Minibinder variants against a Ligilactobacillus equi NlpC/P60 domain

The site on this NlpC/P60 domain-containing protein from Ligilactobacillus equi posed a mixed chemical problem. It was built largely from loops carrying tyrosines and a tryptophan, whose broad rings invite nonpolar cover while their hydroxyl and NH groups need water or a hydrogen-bond partner. All structures and binding effects described here were predicted by computer, and none was measured experimentally.

Target sequence: MDTASLLAYAQNFIGTPYQWGGSTPAGFDCSGFTQYVFSHFGKNIGRTTYQQQYAGTRISVDQAQPGDLLFWGDSPYHVAIYLGNGQYISAPTYGQTVSIQSMAYYYPSFAVRVN

Starting binder, 69 residues: QTKDEREFDVLFENYFKKVEEVENSGDFEEKFTKLMTERVNEVKELYPKLMGFVLEKVHFLEERFMGYQ

Predicted complex (target, then binder):
């Protein structure tokens, strides 16, 4: 899987509204967004944030690399795609859209490198 | 826990009650979405440094009233 292509594809959805249960460009929730992006590249990471934490190798946040999944919470409640340089892309929450955000304001708990 | 976090917890309890009031309506998903959107926007305006805390609390409400995703 080409990481640069995955990240470019993810960024095509900037502006898509957050929607609970959404897994298409009509609207995404956090894990629906990551699932949609990775499935385009043949990776089935699962539908829920809980399932996606098991889609690869758990990595500490300070060892994360672009294309890794980032998770918040020990039983994770939020997931994003790491862009590198302390930035990530996610479908954040109600009233917001897919966007790029900084770890400086909201630091993840762990990362997963997808197999 | 900071003063802002305590104030947010009070606001969160009020939001929980508002969700309960509409839980059994036929258009609950639309009402839930509107309530969460209003609350997220309000917290972003009043407590911008707490957006991570907002995401955690919103997830709690989603899980309780909508189902885990």
């Amino acid at each position: 899987m080409d990481t640069a292509s995955l990240l470019a594809y993810a960024q095509n959805f900037i502006g898509t509204p957050y929607q609970w249960g959404g897994s298409t460009p009509a609207g995404f929730d956090c894990s629906g967004f990551t699932q949609y992006v990775f499935s385009h590249f043949g990776k089935n990471i699962g539908r829920t944030t809980y399932q996606q934490q098991y889609a690869g190798t758990r990595i500490s946040v300070d060892q994360a690399q672009p294309g890794d999944l980032l998770f918040w919470g020990d039983s994770p409640y939020h997931v994003a795609i790491y862009l590198g340089n302390g930035q990530y892309i996610s479908a954040p929450t109600y009233g917001q859209t897919v966007s790029i955000q900084s770890m400086a304001y909201y630091y993840p708990s762990f990362a997963v490198r997808v197999n | 826990q900071t003063k802002d976090e305590r104030e947010f917890d009070v606001l969160f309890e009020n939001y929980f009650k508002k969700v309960e009031e509409v839980e059994n309506s036929g258009d609950f998903e639309e009402k839930f979405t509107k309530l969460m959107t209003e609350r997220v926007n309000e917290v972003k305006e009043l407590y911008p440094k707490l957006m991570g805390f907002v995401l955690e609390k919103v997830h709690f409400l989603e899980e309780r009233f909508m189902g885990y995703q």

At the start, the binder's second helix lay against target Thr93, Tyr94 and Gly95. Its third helix met target Tyr18, Trp20, Tyr77, Thr93, Tyr94 and Tyr106, and its tail reached target Trp20, Arg47 and nearby residues. Each variant was built on the running best and compared with it. All mutations were in the binder.

1. Glu62 to Pro was combined with Gln69 to Tyr. Glu62 had hydrogen-bonded to target Tyr18 and Tyr94 and rested against Trp20 and Tyr94. Gln69 had touched target Trp20 and Gly21 and hydrogen-bonded to Ser31, Arg47 and Thr49. The variant came out far behind in the prediction, with no reliable binding pose. Proline probably disturbed the third helix and could not replace the glutamate's bonds, although the bulkier tail residue may also have contributed.

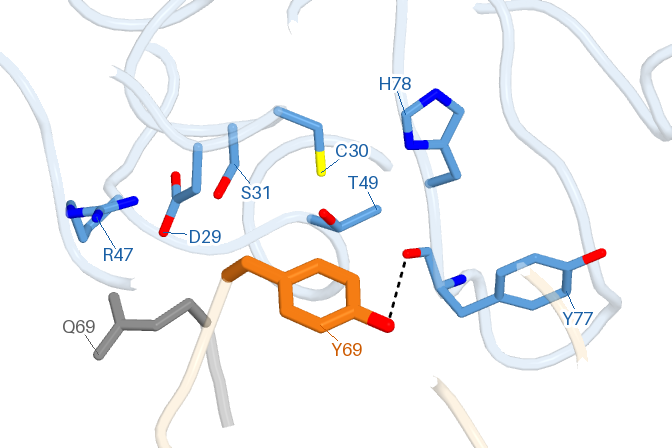
Gln69 to Tyr near target Ser31, Arg47 and Thr49, with the old side chain gray, the new one orange and target residues blue. Dashes in these pictures mark polar contacts in a single prediction; a bond that most other predictions lack is treated as absent in the text.

2. Glu29 to Leu changed a residue that grazed target Trp20, while Glu62 to Ser shortened the partner of target Tyr18 and Tyr94. The prediction was about level with the running best, which stayed. Leu29 made no lasting contact. Ser62 lost the bond to Tyr18 but kept the one to Tyr94 and still touched Trp20, which binder His59 and Glu63 now also met. Those additions may have compensated for the lost bond.

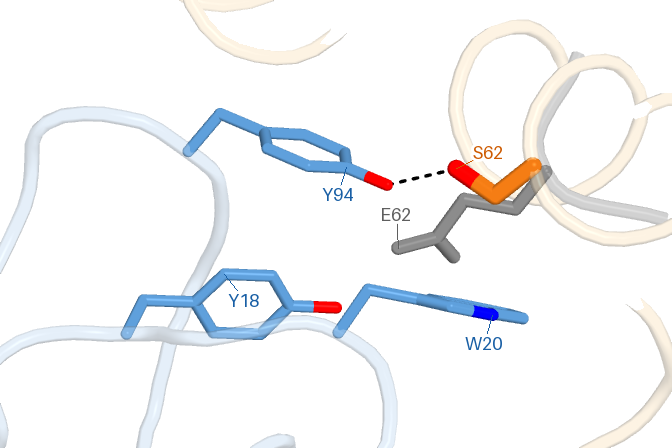
Glu62 to Ser beside target Tyr18, Trp20 and Tyr94.

3. Asn14 to Lys, away from the interface, accompanied Glu56 to Lys, at a position lying against target Tyr77. The pair made little predicted difference and was not kept. Lys14 stayed clear of the target, and Lys56 still met Tyr77. That contact probably relied on the hydrocarbon stretch both side chains share more than on charge.

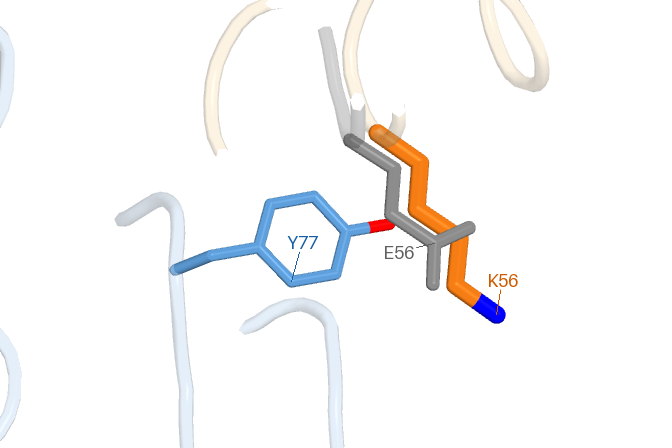
Glu56 to Lys beside target Tyr77.

4. Glu62 to Asp shortened the acid bonded to target Tyr18 and Tyr94, and Met66 to Gly removed a side chain resting on target Trp20. This variant fell far behind in the prediction, and no dependable pose emerged. Since serine had been tolerated at 62, shortening alone was an unlikely explanation. A poorly placed carboxylate, an uncovered tryptophan or a helix loosened by glycine could each have mattered.

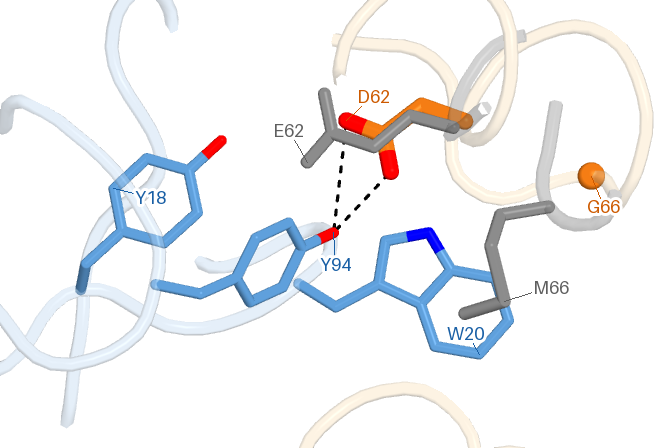
Glu62 to Asp and Met66 to Gly with target Tyr18, Trp20 and Tyr94.

5. Thr33 to His and Glu56 to Lys altered residues touching target Tyr94 and Tyr77, respectively. The variant came out ahead in the prediction and became the running best. Both new side chains kept the same partners. Lys56 had been part of a level result in variant 3, so histidine was the likelier contributor, perhaps by offering Tyr94 a flat ring, though it was not tested alone.

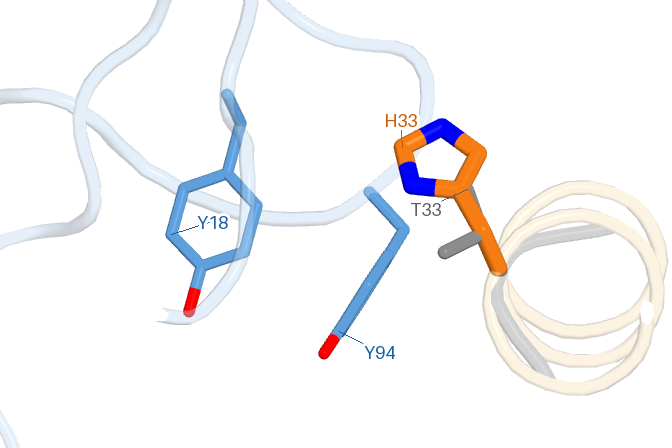
Thr33 to His with target Tyr18 and Tyr94.

6. Glu29 to Lys came with Phe53 to Lys. In the running best, Glu29 had no stable target contact, and Phe53 only brushed target Tyr106. The prediction put this pair ahead, and both were carried forward. Lys29 lightly touched target Trp20, while Lys53 made no lasting contact. Replacing a little-used hydrophobic ring or adding positive charge might have helped, but the contacts did not settle why.

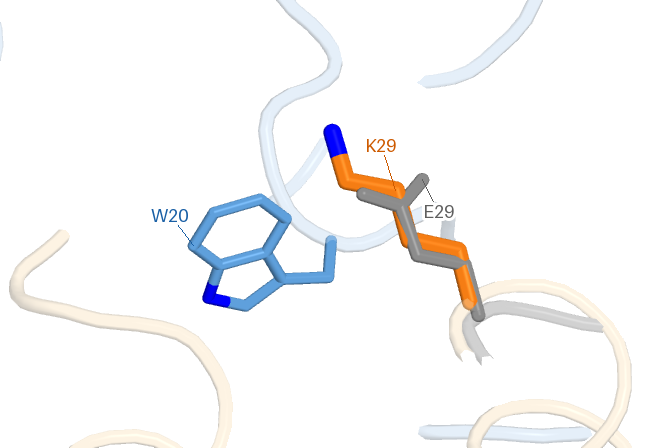
Glu29 to Lys near target Trp20.

7. Phe16 to Tyr and Lys31 to Glu changed two residues with no regular target contact. The variant finished roughly even in the prediction and was set aside. Neither new residue engaged the target, and the binder apparently accommodated both the added hydroxyl and the reversed charge.

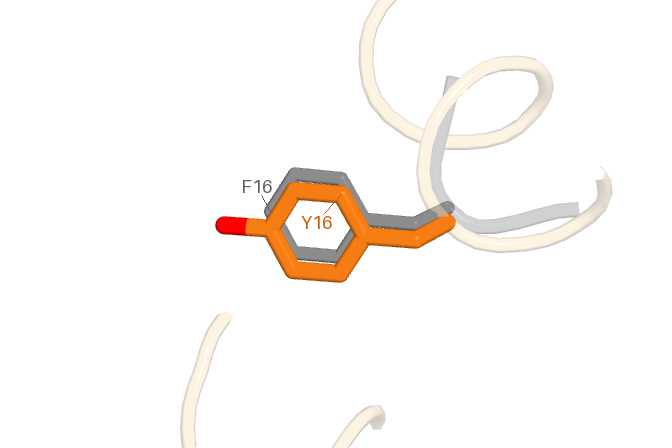
Phe16 to Tyr, with no target residue close enough to draw.

8. Phe32 to Ala removed a ring lying against target Tyr94, and Val40 to Thr added a hydroxyl to the residue touching target Thr93. Together they came out far behind in the prediction. Ala32 no longer reached the target, and Thr40 met Tyr94 instead of Thr93. The tail also lost backbone hydrogen bonds from Gly67 to target Trp20 and from Gln69 to target Thr49. Weaker nonpolar packing around Tyr94 may have shifted the whole binder.

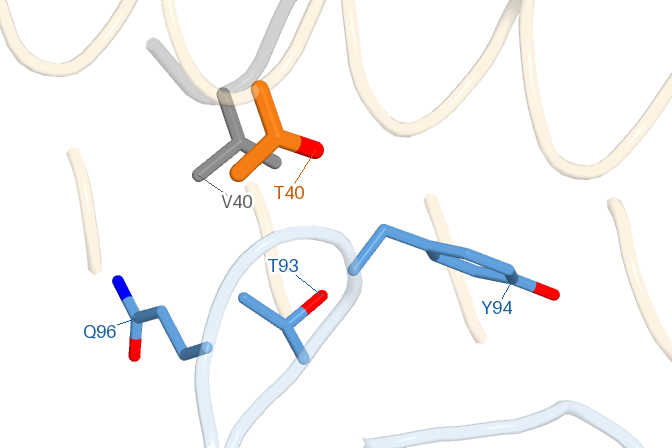
Val40 to Thr with target Thr93, Tyr94 and Gln96.

9. Phe16 to Lys, outside the interface, was paired with His33 to Thr, which restored the original neighbor of target Tyr94. The prediction placed the variant behind. Thr33 still touched Tyr94 and Lys16 made no contact, but binder Gly52 lost a backbone hydrogen bond to target Tyr106, and binder Leu55 left target Tyr77. This fitted a preference for histidine at 33, although losing Phe16 might instead have disturbed the binder's own packing.

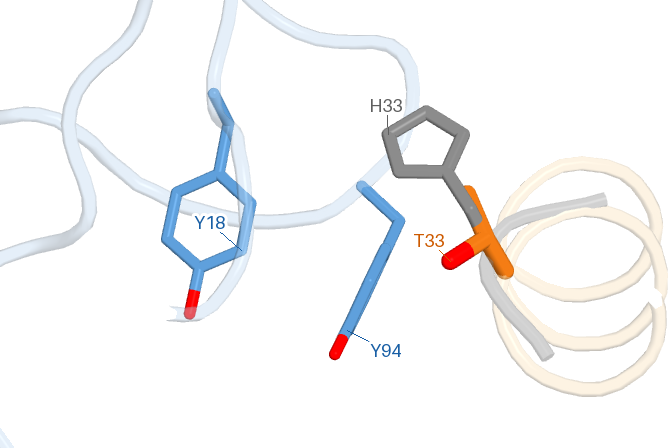
His33 to Thr with target Tyr18 and Tyr94.

10. Arg39 to Phe and Val54 to Leu changed residues in the second and third helices, neither in steady contact with the target. This variant came out far ahead in the prediction and became the running best. Neither new residue engaged the target, and the bond from binder Gly52 to target Tyr106 disappeared, so the interface contacts did not explain the gain. The two hydrophobic side chains may have packed the binder's helices together more firmly.

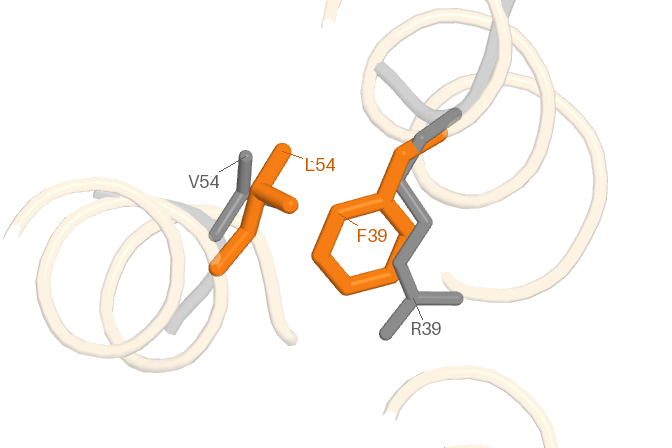
Arg39 to Phe and Val54 to Leu, with no target residue near enough to show.

11. Phe32 to Ile replaced the ring against target Tyr94, while Thr37 to Lys lengthened a residue skimming target Tyr94 and Gly95. The predicted result was far behind the running best. Lys37 settled against Gly95, but Ile32 lost hold of the target. As with alanine, a nonpolar replacement failed to reach Tyr94, suggesting a need for the ring's size and shape, though lysine may have shared the blame.

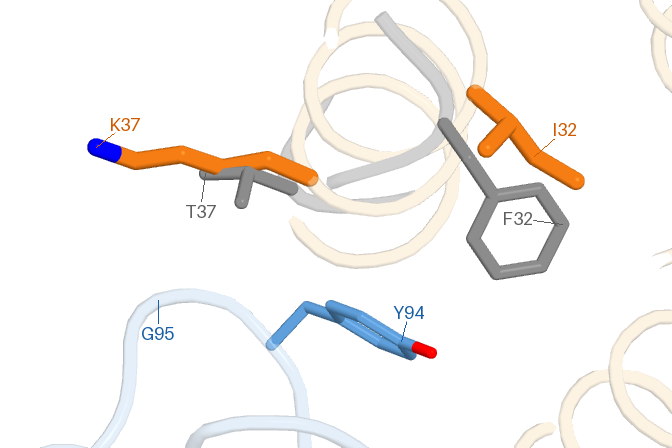
Thr37 to Lys and Phe32 to Ile with target Tyr94 and Gly95.

12. Thr37 to Ile, at the light contact with target Tyr94 and Gly95, was tried with Glu45 to Ser, away from the target. The prediction barely moved, and neither was retained. Ile37 lay more fully against both target residues, while Ser45 remained out of contact. Extra packing at this edge apparently added little.

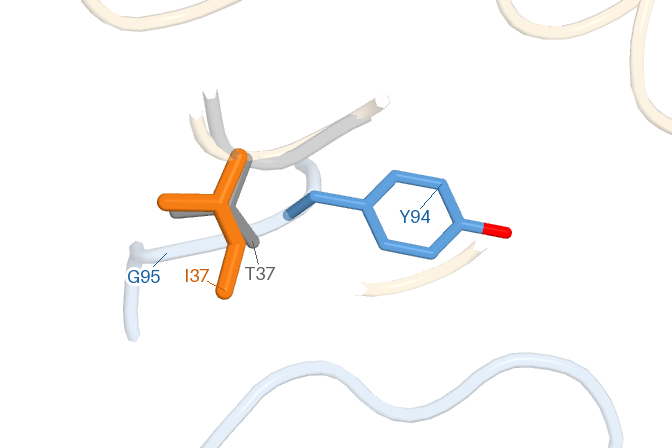
Thr37 to Ile beside target Tyr94 and Gly95.

13. Val40 to Ala trimmed the contact with target Thr93, and Leu55 to Phe enlarged a residue touching target Tyr77, Thr93 and Tyr106. The combination came out behind in the prediction. Phe55 kept those partners and added target Pro92, but Ala40 only grazed Thr93 and Tyr94, and binder Phe32 lost its packing against Tyr94. Moving bulk between the helices may have tilted them away from their earlier fit.

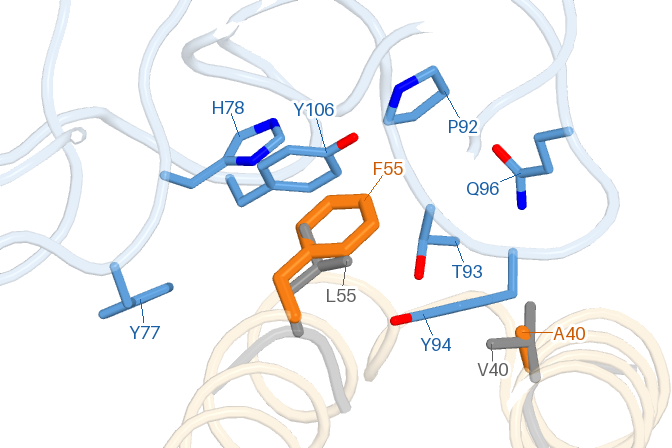
Leu55 to Phe and Val40 to Ala with target Tyr77, Pro92, Thr93, Tyr94 and Tyr106.

14. Val40 to Leu enlarged the neighbor of target Thr93, and Glu62 to Lys reversed the charge beside target Tyr18, Trp20 and Tyr94. The variant landed far behind in the prediction and could not be placed with confidence. Lysine cannot accept hydrogen bonds from tyrosine hydroxyls as glutamate and serine can, which offered one explanation. Crowding by Leu40 was another.

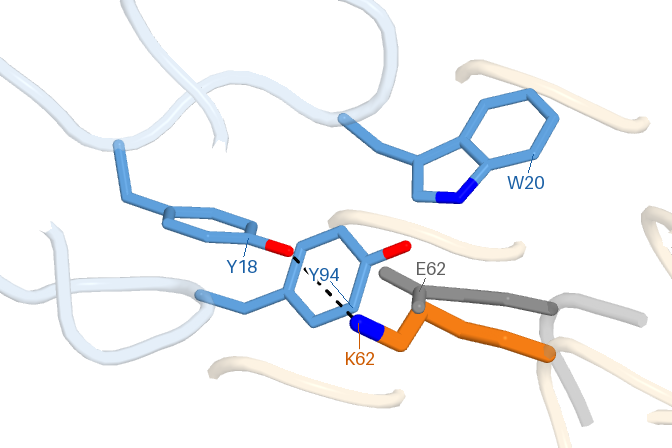
Glu62 to Lys with target Tyr18, Trp20 and Tyr94.

15. Thr37 to Leu changed the slight contact with target Tyr94 and Gly95, and Val40 to Thr changed the packing against target Thr93. In the prediction, this pair came out behind. Leu37 still only skimmed its partners, Thr40 just brushed Thr93 and Tyr94, and binder Phe32 came away from Tyr94. Since isoleucine had been tolerated at 37, the loss of valine's nonpolar fit was the stronger suspect.

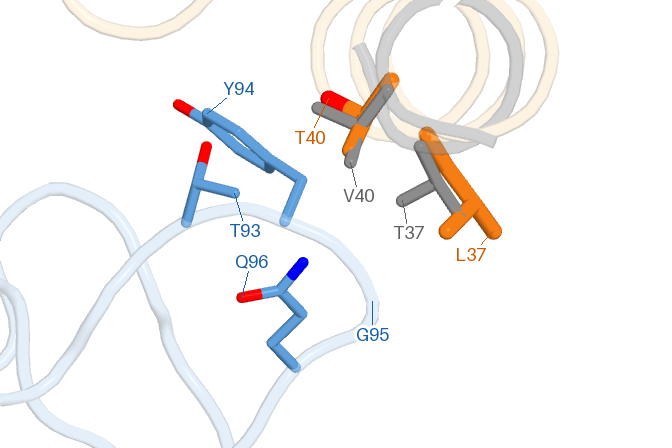
Val40 to Thr and Thr37 to Leu with target Thr93, Tyr94 and Gly95.

16. Gly52 to Asn added a side chain where the binder grazed target Tyr77 and Tyr106, while Glu62 to Arg replaced the hydrogen-bond partner of target Tyr18 and Tyr94. The prediction left this variant far behind. Asn52 met Tyr106, and Arg62 lay against Trp20 and Tyr94 but made neither hydrogen bond. Binder Phe32 lost Tyr94, and binder Gln69 lost target Gly21 and Arg47. A long cation at 62 probably suited the site poorly, although Asn52 could also have displaced the helix.

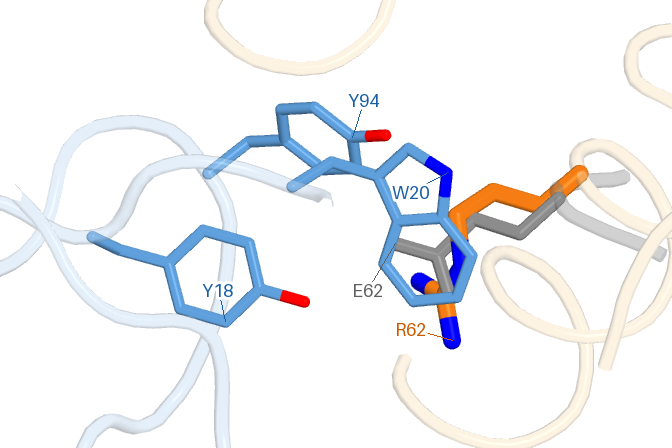
Glu62 to Arg with target Tyr18, Trp20 and Tyr94.

17. Phe32 to Asn and Val58 to Asn put amides in place of two nonpolar residues touching target Tyr94. The variant came out far behind in the prediction. Asn32 hardly reached Tyr94, whereas Asn58 kept that contact and gained a hydrogen bond to target Thr93. Binder Gln69 lost its bond to target Arg47. The new hydrogen bond apparently could not repay the loss of hydrophobic cover.

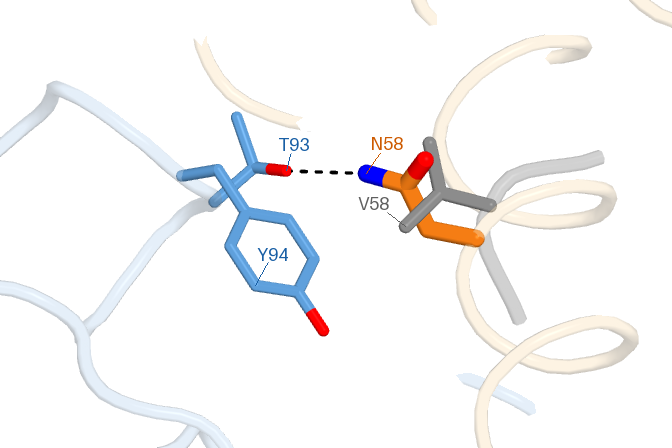
Val58 to Asn with target Thr93 and Tyr94.

The overall best was variant 10, which came out far ahead of the start in the prediction and had a confidently modelled interface. It carried Glu29 to Lys, Thr33 to His, Arg39 to Phe, Phe53 to Lys, Val54 to Leu and Glu56 to Lys.

Final binder: QTKDEREFDVLFENYFKKVEEVENSGDFKEKFHKLMTEFVNEVKELYPKLMGKLLKKVHFLEERFMGYQ

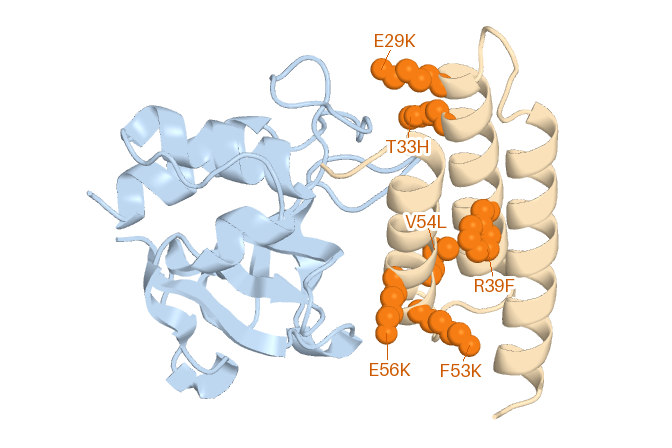
The final complex, with the target pale blue, the binder pale orange and side chains that differ from the start as orange spheres.

The predictions favored surrounding target Tyr94 with binder Phe32, His33, Met36 and Val58, and placing a compact nonpolar Val40 against target Thr93. Binder Leu55 spanned target Tyr77, Thr93 and Tyr106, with Lys56 and His59 also on Tyr77. Position 62 appeared to need a well-placed hydrogen-bond acceptor: glutamate reached target Tyr18 and Tyr94, and serine was tolerated. Binder Met66, Gly67 and Gln69 held target Trp20, with Gln69 also bonding to target Arg47. Away from the interface, the hydrophobic pair Phe39 and Leu54 was strongly favored.

Because mutations came in pairs, the cautions remained inferences. The predictions argued against smaller side chains at 32, replacing Val40, and proline or positive charge at 62. Aspartate at 62 with glycine at 66 also fared poorly. Added contacts at 37, 52, 55 or 58 brought no net predicted gain, so the predictions favored preserving the packing and hydrogen bonds around target Tyr94 first.